# Minibinder mutations against a Mucilaginibacter acetyltransferase

The target is ribosomal-protein-alanine N-acetyltransferase from Mucilaginibacter.

Target sequence: MHILNTDRLGLRGLLESDAPQILALRSNAEVNKHLDRAANTTVDEALSFIKKIEAIVGNNEGFYWAITLKDQDDLIGTICYWNLNAANKSAEIGYELHPDYQGQGFMQEAISAVLAFGFNDQHFELITACPKQGNESSVKLLKKTGFSLTGDFTDTETGSTYLDFRMNKADYLKGLS

Starting binder sequence: MRNFGDMSPEQNLRLQFAQFMARYPGKLSDADHAEFRRRLEEAGERYPDDPAGLTKRLNEIEAEFEARVRR

Computed backbone of the complex, before any changes:
Amino acid sequence: MHILNTDRLGLRGLLESDAPQILALRSNAEVNKHLDRAANTTVDEALSFIKKIEAIVGNNEGFYWAITLKDQDDLIGTICYWNLNAANKSAEIGYELHPDYQGQGFMQEAISAVLAFGFNDQHFELITACPKQGNESSVKLLKKTGFSLTGDFTDTETGSTYLDFRMNKADYLKGLS
Amino acid sequence: MRNFGDMSPEQNLRLQFAQFMARYPGKLSDADHAEFRRRLEEAGERYPDDPAGLTKRLNEIEAEFEARVRR
Repeated sequence: MHILNTDRLGLRGLLESDAPQILALRSNAEVNKHLDRAANTTVDEALSFIKKIEAIVGNNEGFYWAITLKDQDDLIGTICYWNLNAANKSAEIGYELHPDYQGQGFMQEAISAVLAFGFNDQHFELITACPKQGNESSVKLLKKTGFSLTGDFTDTETGSTYLDFRMNKADYLKGLS
Repeated sequence: MRNFGDMSPEQNLRLQFAQFMARYPGKLSDADHAEFRRRLEEAGERYPDDPAGLTKRLNEIEAEFEARVRR
């Protein structure tokens, strides 16, 4: 388990008690607008998701954080590393935030902490982020945090196009100064 | 934004293929493209309940085809 703290946020592992807040995120039409996923409609579906994530993290196949406001227990969003590649030391970042907490700089703050963890503690050499085309808020956030748009690619089965954002370690270090 | 909790192994394979092809346009022969797709599909069949083994195998395959791009 890797706990991270920022000025306003706690980043912790998922708990089964997060199921109501996970349901609130995964049932929310605005959150799901730019995702290729079926919405959760029950607490049991949210709990199944939490158990799936616990297994993946337990097998060292990813890192997954609940985002909370400092001194509060309620999950307001999630952030993760997945698609880990040990050969080239890369990982893909993913995140979502409940609409009530958007527009307040919380996700930028969370991303900054998770980037420091990835580059400094896990020694990643490359972090990627792949928002769906048209997800303008995520695109703006990624550019603001120092990712560069390098291309796009399309899932030929769904027709969804994703943007290919990247940050290497040199780019990260430059952004610190 | 997309997240490993939301993707099936099959979707992950398709996107890894699509992302690689977009990164290296025109750099592989038609035969190499067919082989790359086949190798990824075989990996998905070999590791249906072993996500860590699948990820490791996909990365090995990608590294091999990246080397072919550079020759």

All structures and changes in binding described here are computed predictions, not measurements.

## Candidate 1

Problem: What does F4P do to the starting design, which serves as the first baseline?

Solution: F4P is predicted to be neutral, so the baseline stays. In the binder's N-terminal loop, Phe4 lies against a largely hydrophobic target patch that includes Ile53, Ile56, Tyr64, Cys80 and Trp82. Proline reaches only Ile56 and Trp82. Binder Asn3 may compensate, since it now touches target Phe49 and hydrogen-bonds to Glu96.

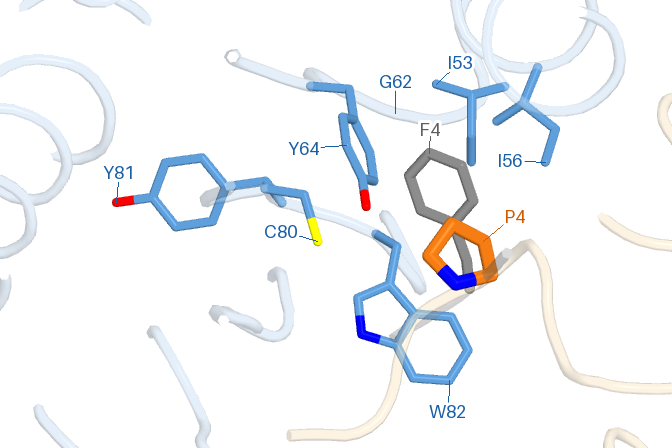
F4P, with the old side chain gray, the new one orange and target residues blue, including Ile53, Ile56, Tyr64 and Trp82. Here and below, any dashes link polar atoms that lie close in one sampled model; the description keeps to bonds found in a majority of the models.

## Candidate 2

Problem: How does the same loop respond to R2K+N3A+M7L?

Solution: The combination is predicted to be neutral and is not kept. Like Arg2, binder Lys2 forms a salt bridge with target Glu92 and rests against Trp82, Cys130 and Tyr162, though it misses Phe153. Binder Leu7 replaces methionine against target Trp82, and Ala3 meets target Asp36 where Asn3 made only glancing contacts. The similar chemistry at positions 2 and 7 may explain the tolerance.

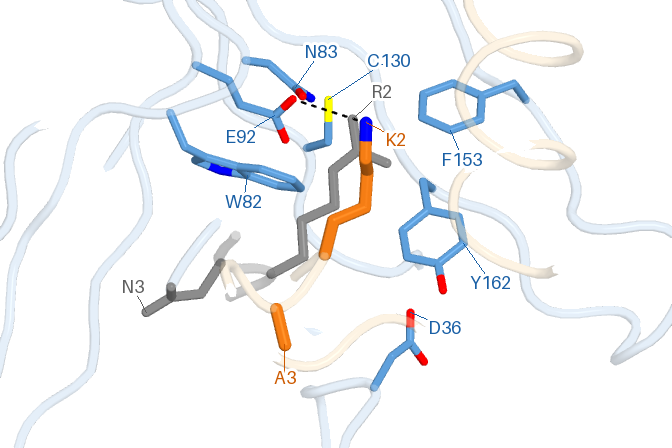
R2K+N3A near target Asp36, Trp82, Glu92, Cys130 and Tyr162.

## Candidate 3

Problem: What happens when F4Q makes binder position 4 polar?

Solution: The prediction for F4Q is neutral, and Phe4 remains. Glutamine keeps contact with target Ile56 and Trp82 but gives up the rest of the patch. The phenyl ring apparently contributes less than its broad packing suggests.

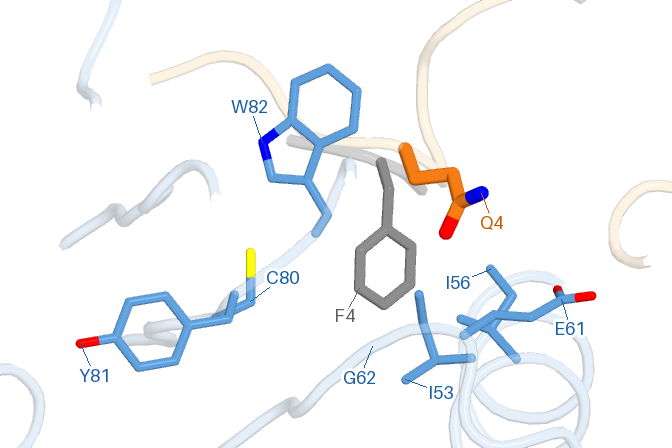
F4Q beside target Ile53, Ile56, Cys80 and Trp82.

## Candidate 4

Problem: R23W trades a charge for a large aromatic group in binder helix 1. What follows?

Solution: R23W is predicted to be deleterious and is dropped. Binder Arg23 lies against target Arg166, a like charge. Tryptophan removes that pairing and contacts both Thr150 and Arg166, so the local contacts do not explain the decline. Farther away, binder Gln11 loses its hydrogen bond to target Asp155, which may contribute.

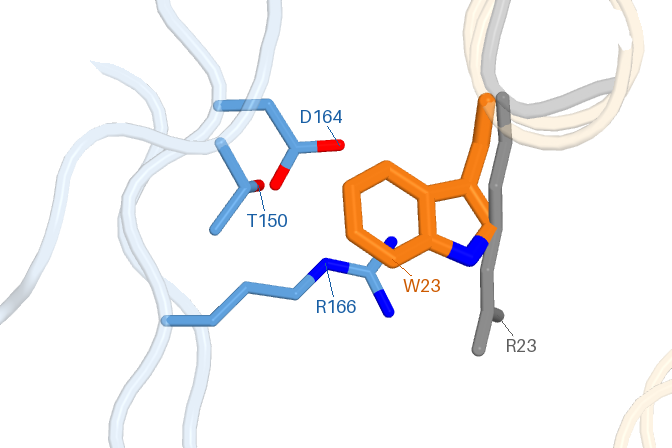
R23W with target Thr150, Asp164 and Arg166.

## Candidate 5

Problem: What is the effect of M7E, which puts an acid in the binder's N-terminal loop?

Solution: M7E is predicted to be beneficial and enters the baseline. Met7 rested on target Trp82, whereas Glu7 sits near the similarly charged target Asp36, hardly an obvious advantage. The gain may come from how the loop settles: binder Met1 and Arg2 form backbone hydrogen bonds with target His34 and Cys130, respectively, and binder Asn3 reaches target Gly94.

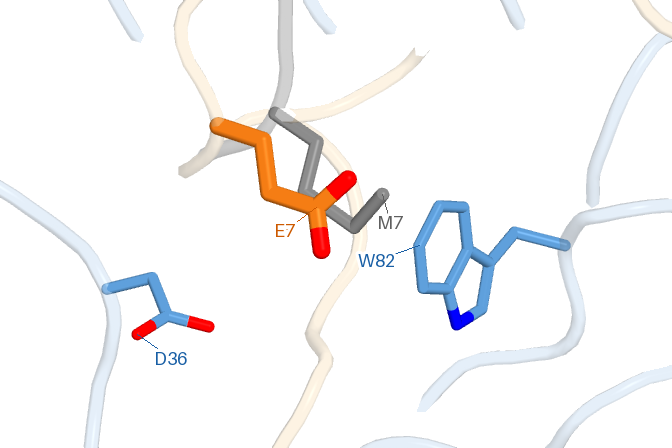
M7E with target Asp36 and Trp82.

## Candidate 6

Problem: How does the new baseline fare when R2A shortens a loop side chain?

Solution: R2A is predicted to be strongly deleterious, so Arg2 stays. Arginine pairs with target Glu92, lies against Trp82, Cys130, Phe153 and Tyr162, and bonds to the Cys130 backbone. Alanine offers only a backbone hydrogen bond to Trp82, and binder Met1 also loses its bond to target His34. An acid among aromatic rings appears to call for a long, positive side chain.

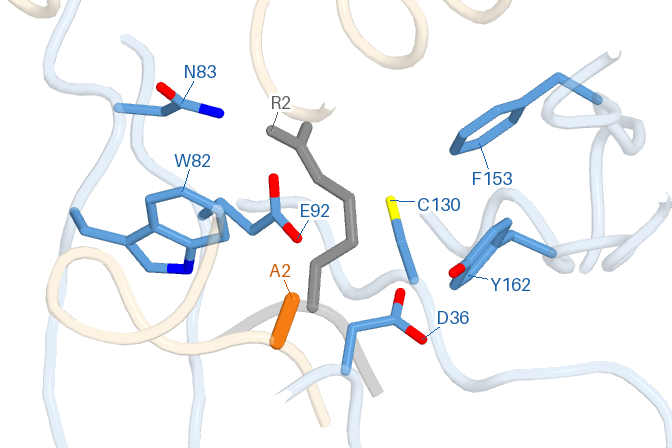
R2A among target Trp82, Glu92, Cys130, Phe153 and Tyr162.

## Candidate 7

Problem: What comes of changing both the loop and helix 1 with R2Y+G5E+A22K?

Solution: This set is predicted to be strongly deleterious and is discarded. Binder Tyr2 contacts target Leu35 and Gly94, abandoning arginine's Glu92 salt bridge and aromatic neighbours. Binder Glu5 only grazes target Lys52, to which the Gly5 backbone was hydrogen-bonded. Binder Lys22 gains a salt bridge to target Asp152, which alanine scarcely reached. Losing Arg2 is a plausible cause, but the mutations are not separated here.

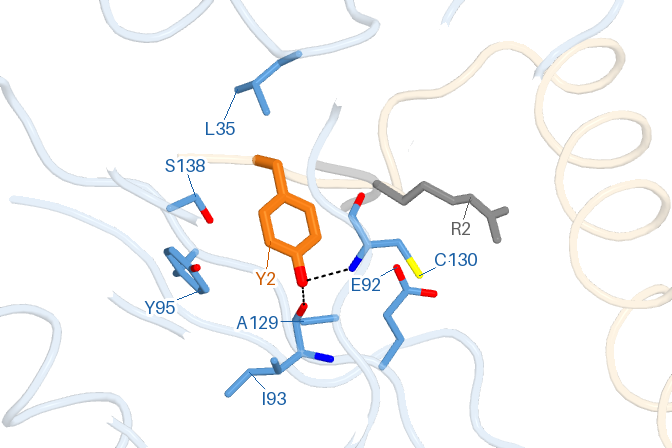
R2Y, with the old binder laid onto the new pose, near target Leu35, Glu92, Tyr95 and Cys130.

## Candidate 8

Problem: How does histidine compare with arginine in R2H?

Solution: A deleterious effect is predicted for R2H, and the baseline holds. Binder His2 still touches target Trp82 and Tyr162 but loses Glu92, Cys130 and Phe153. Being shorter and mostly uncharged, histidine probably cannot replace the salt bridge that arginine and lysine both make.

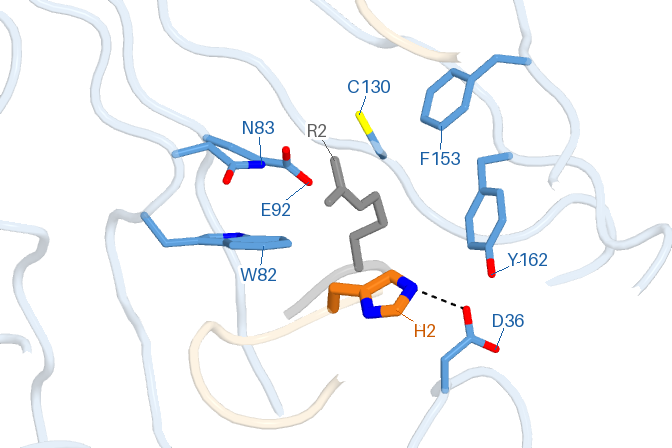
R2H among target Trp82, Glu92, Cys130 and Tyr162.

## Candidate 9

Problem: What does R70F do near the binder's C-terminus?

Solution: R70F is predicted to be beneficial and joins M7E in the baseline. Arg70 touched target Asn88, while Phe70 has no lasting target contact. The benefit may be indirect, as new packing appears between binder Met1 and target Leu35, binder Pro51 and target Ile56, and binder Glu66 and target Ala87.

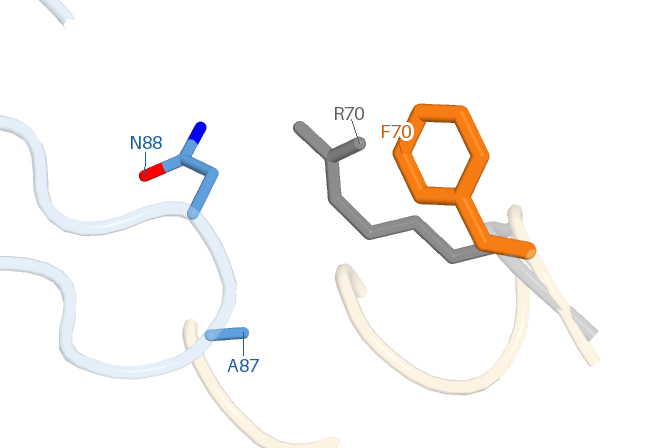
R70F with target Ala87 and Asn88.

## Candidate 10

Problem: What is the joint effect of F4P+R23Y+P25K?

Solution: Together they are predicted to be beneficial, and all three are carried forward. The binder shifts on the target. Pro4 keeps target Tyr64, Cys80 and Trp82 but releases other partners of Phe4, including Ile53 and Ile56. Binder position 25, in a loop, makes no steady contact before or after.

In the outgoing baseline, binder Arg23 bonded to target Thr128 and Asp164 but lay near positive Arg166. Tyr23 instead rests against Thr150 and Arg166. Relief of repulsion cannot be the whole explanation, because tryptophan had the same partners and fared poorly. This candidate alone credits no single mutation.

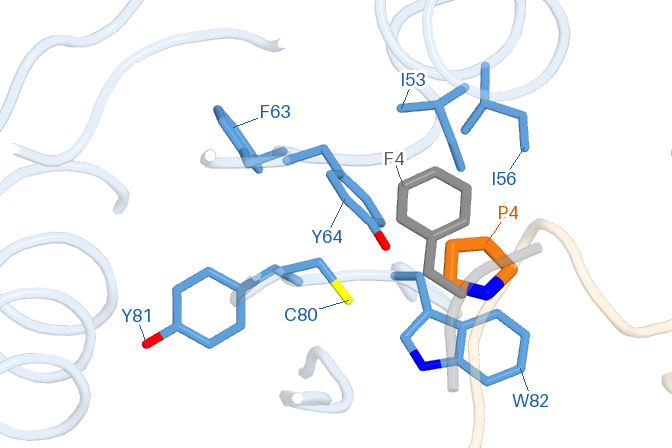
F4P beside target Ile53, Ile56, Tyr64, Cys80 and Trp82.

## Candidate 11

Problem: N3D+P4F+Y23R adds an acid and restores two earlier residues. What results?

Solution: The predicted effect is strongly deleterious, leaving the baseline unchanged. Binder Asn3 hydrogen-bonded to target Tyr64 and Glu96. Aspartate keeps the Tyr64 bond but brings a negative charge close to Glu96. Binder Arg23 again faces target Arg166 and lacks tyrosine's contact with Thr150, while Phe4 regains target Ile53 and Ile56. The like-charge pairings are reasonable suspects, though neither is isolated.

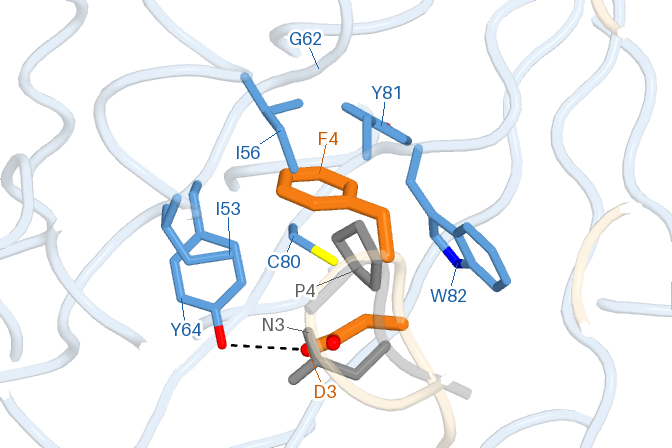
N3D+P4F near target Ile53, Ile56, Tyr64, Cys80 and Trp82.

## Candidate 12

Problem: What does the charge reversal E45R do in binder helix 2?

Solution: E45R is predicted to be neutral and is not adopted. Neither side chain makes a steady contact with the target, which probably explains why the charge matters little.

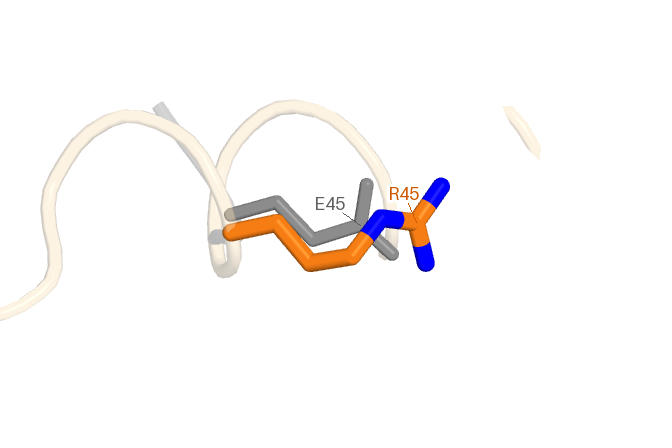
E45R, with no target residue close enough to be drawn.

## Candidate 13

Problem: What happens when P4F is made alone?

Solution: On its own, P4F is predicted to be neutral, so Pro4 stays. Phenylalanine adds target Ile53, Ile56 and Gly62 to proline's partners, again without a clear reward. This suggests that the gain in candidate 10 owes more to R23Y, P25K or both, and the loss in candidate 11 to N3D, Y23R or both.

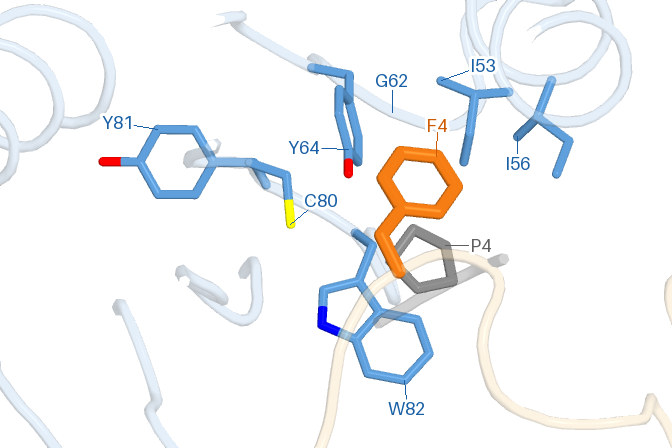
P4F beside target Ile53, Ile56, Gly62, Tyr64 and Trp82.

## Candidate 14

Problem: How does binder helix 1 respond to the larger side chain of A22L?

Solution: A22L is predicted to be strongly deleterious and is set aside. Ala22 sits against target Phe153, whereas leucine meets Gly151, Asp152 and Asp164. Binder Tyr23 also loses target Thr150, and binder Asn59 loses its hydrogen bond to target Asn85. A bulky nonpolar group probably suits these acids poorly and disturbs the seating of the helix.

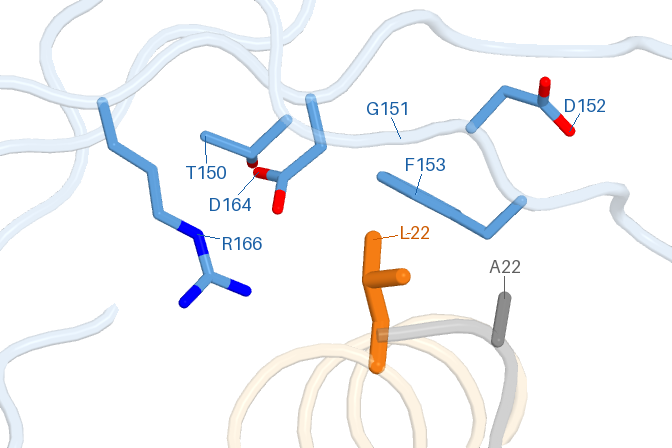
A22L near target Gly151, Asp152, Phe153 and Asp164.

## Candidate 15

Problem: What does A18L+Q19F+E60M do by making helices 1 and 3 more hydrophobic?

Solution: These mutations are predicted to be deleterious together and are not kept. Binder Leu18 and Phe19 both retain contact with target Phe153. However, Leu18 also presses against target Asp155, and Phe19 exchanges glutamine's hydrogen bond to target Asp164 for packing against Asp164 and Arg166. Binder position 60 has no steady target contact either way. Covering charged groups with nonpolar ones may be the cost, though no mutation is tested alone.

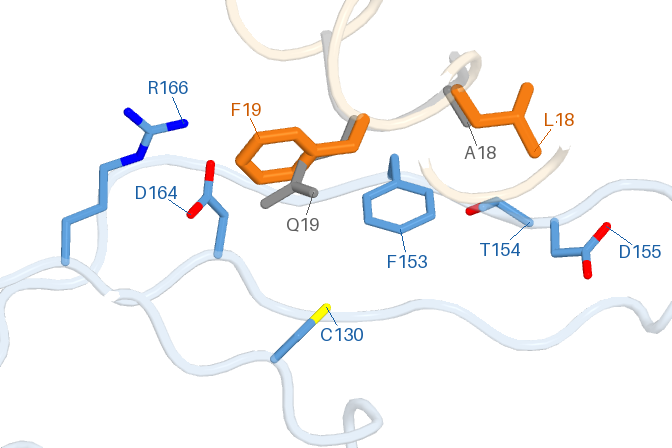
A18L+Q19F near target Phe153, Asp155, Asp164 and Arg166.

## The best design and what the target favors

Candidate 10 is the best overall. It carries F4P+M7E+R23Y+P25K+R70F and is predicted to bind far better than the starting design, with a confidently modelled interface.

Final binder sequence: MRNPGDESPEQNLRLQFAQFMAYYKGKLSDADHAEFRRRLEEAGERYPDDPAGLTKRLNEIEAEFEARVFR

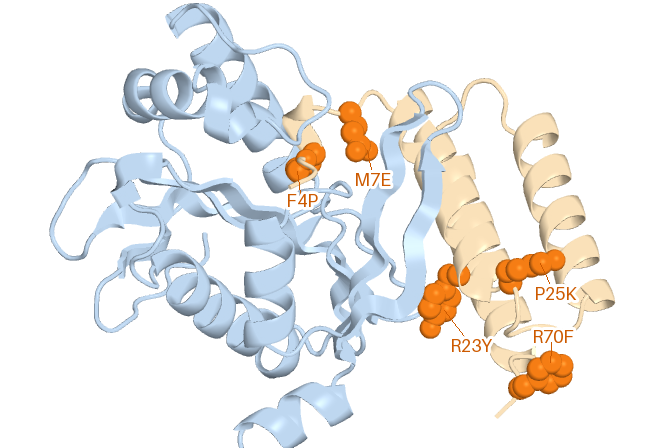
The whole final complex, with the target pale blue, the binder pale orange and side chains that differ from the start as orange spheres.

The modelled interface rests mainly on the binder's N-terminal loop and helix 1. In the loop, the predictions favor a long, positive side chain at position 2, reaching target Glu92 beside Trp82 and Tyr162. Arginine serves, and lysine is tolerated in combination. Position 3 appears suited to an uncharged residue such as asparagine, which bonds to target Tyr64 and Glu96. Position 4 accepts phenylalanine, proline or glutamine. Glu7 and Phe70 are each favored, apparently for indirect reasons.

In helix 1, binder Leu15, Ala18, Gln19 and Ala22 gather around target Phe153. The predictions favor a small residue at 22 and, less certainly, a small one at 18 and a hydrogen-bonding one at 19. Binder Tyr23, against target Thr150 and Arg166, is favored in company with Lys25.

The predictions argue against losing the positive charge at binder position 2 and against tryptophan at 23. They also suggest avoiding like charges beside target Glu96 and Arg166 at binder positions 3 and 23, and hydrophobic bulk against the acids surrounding target Phe153.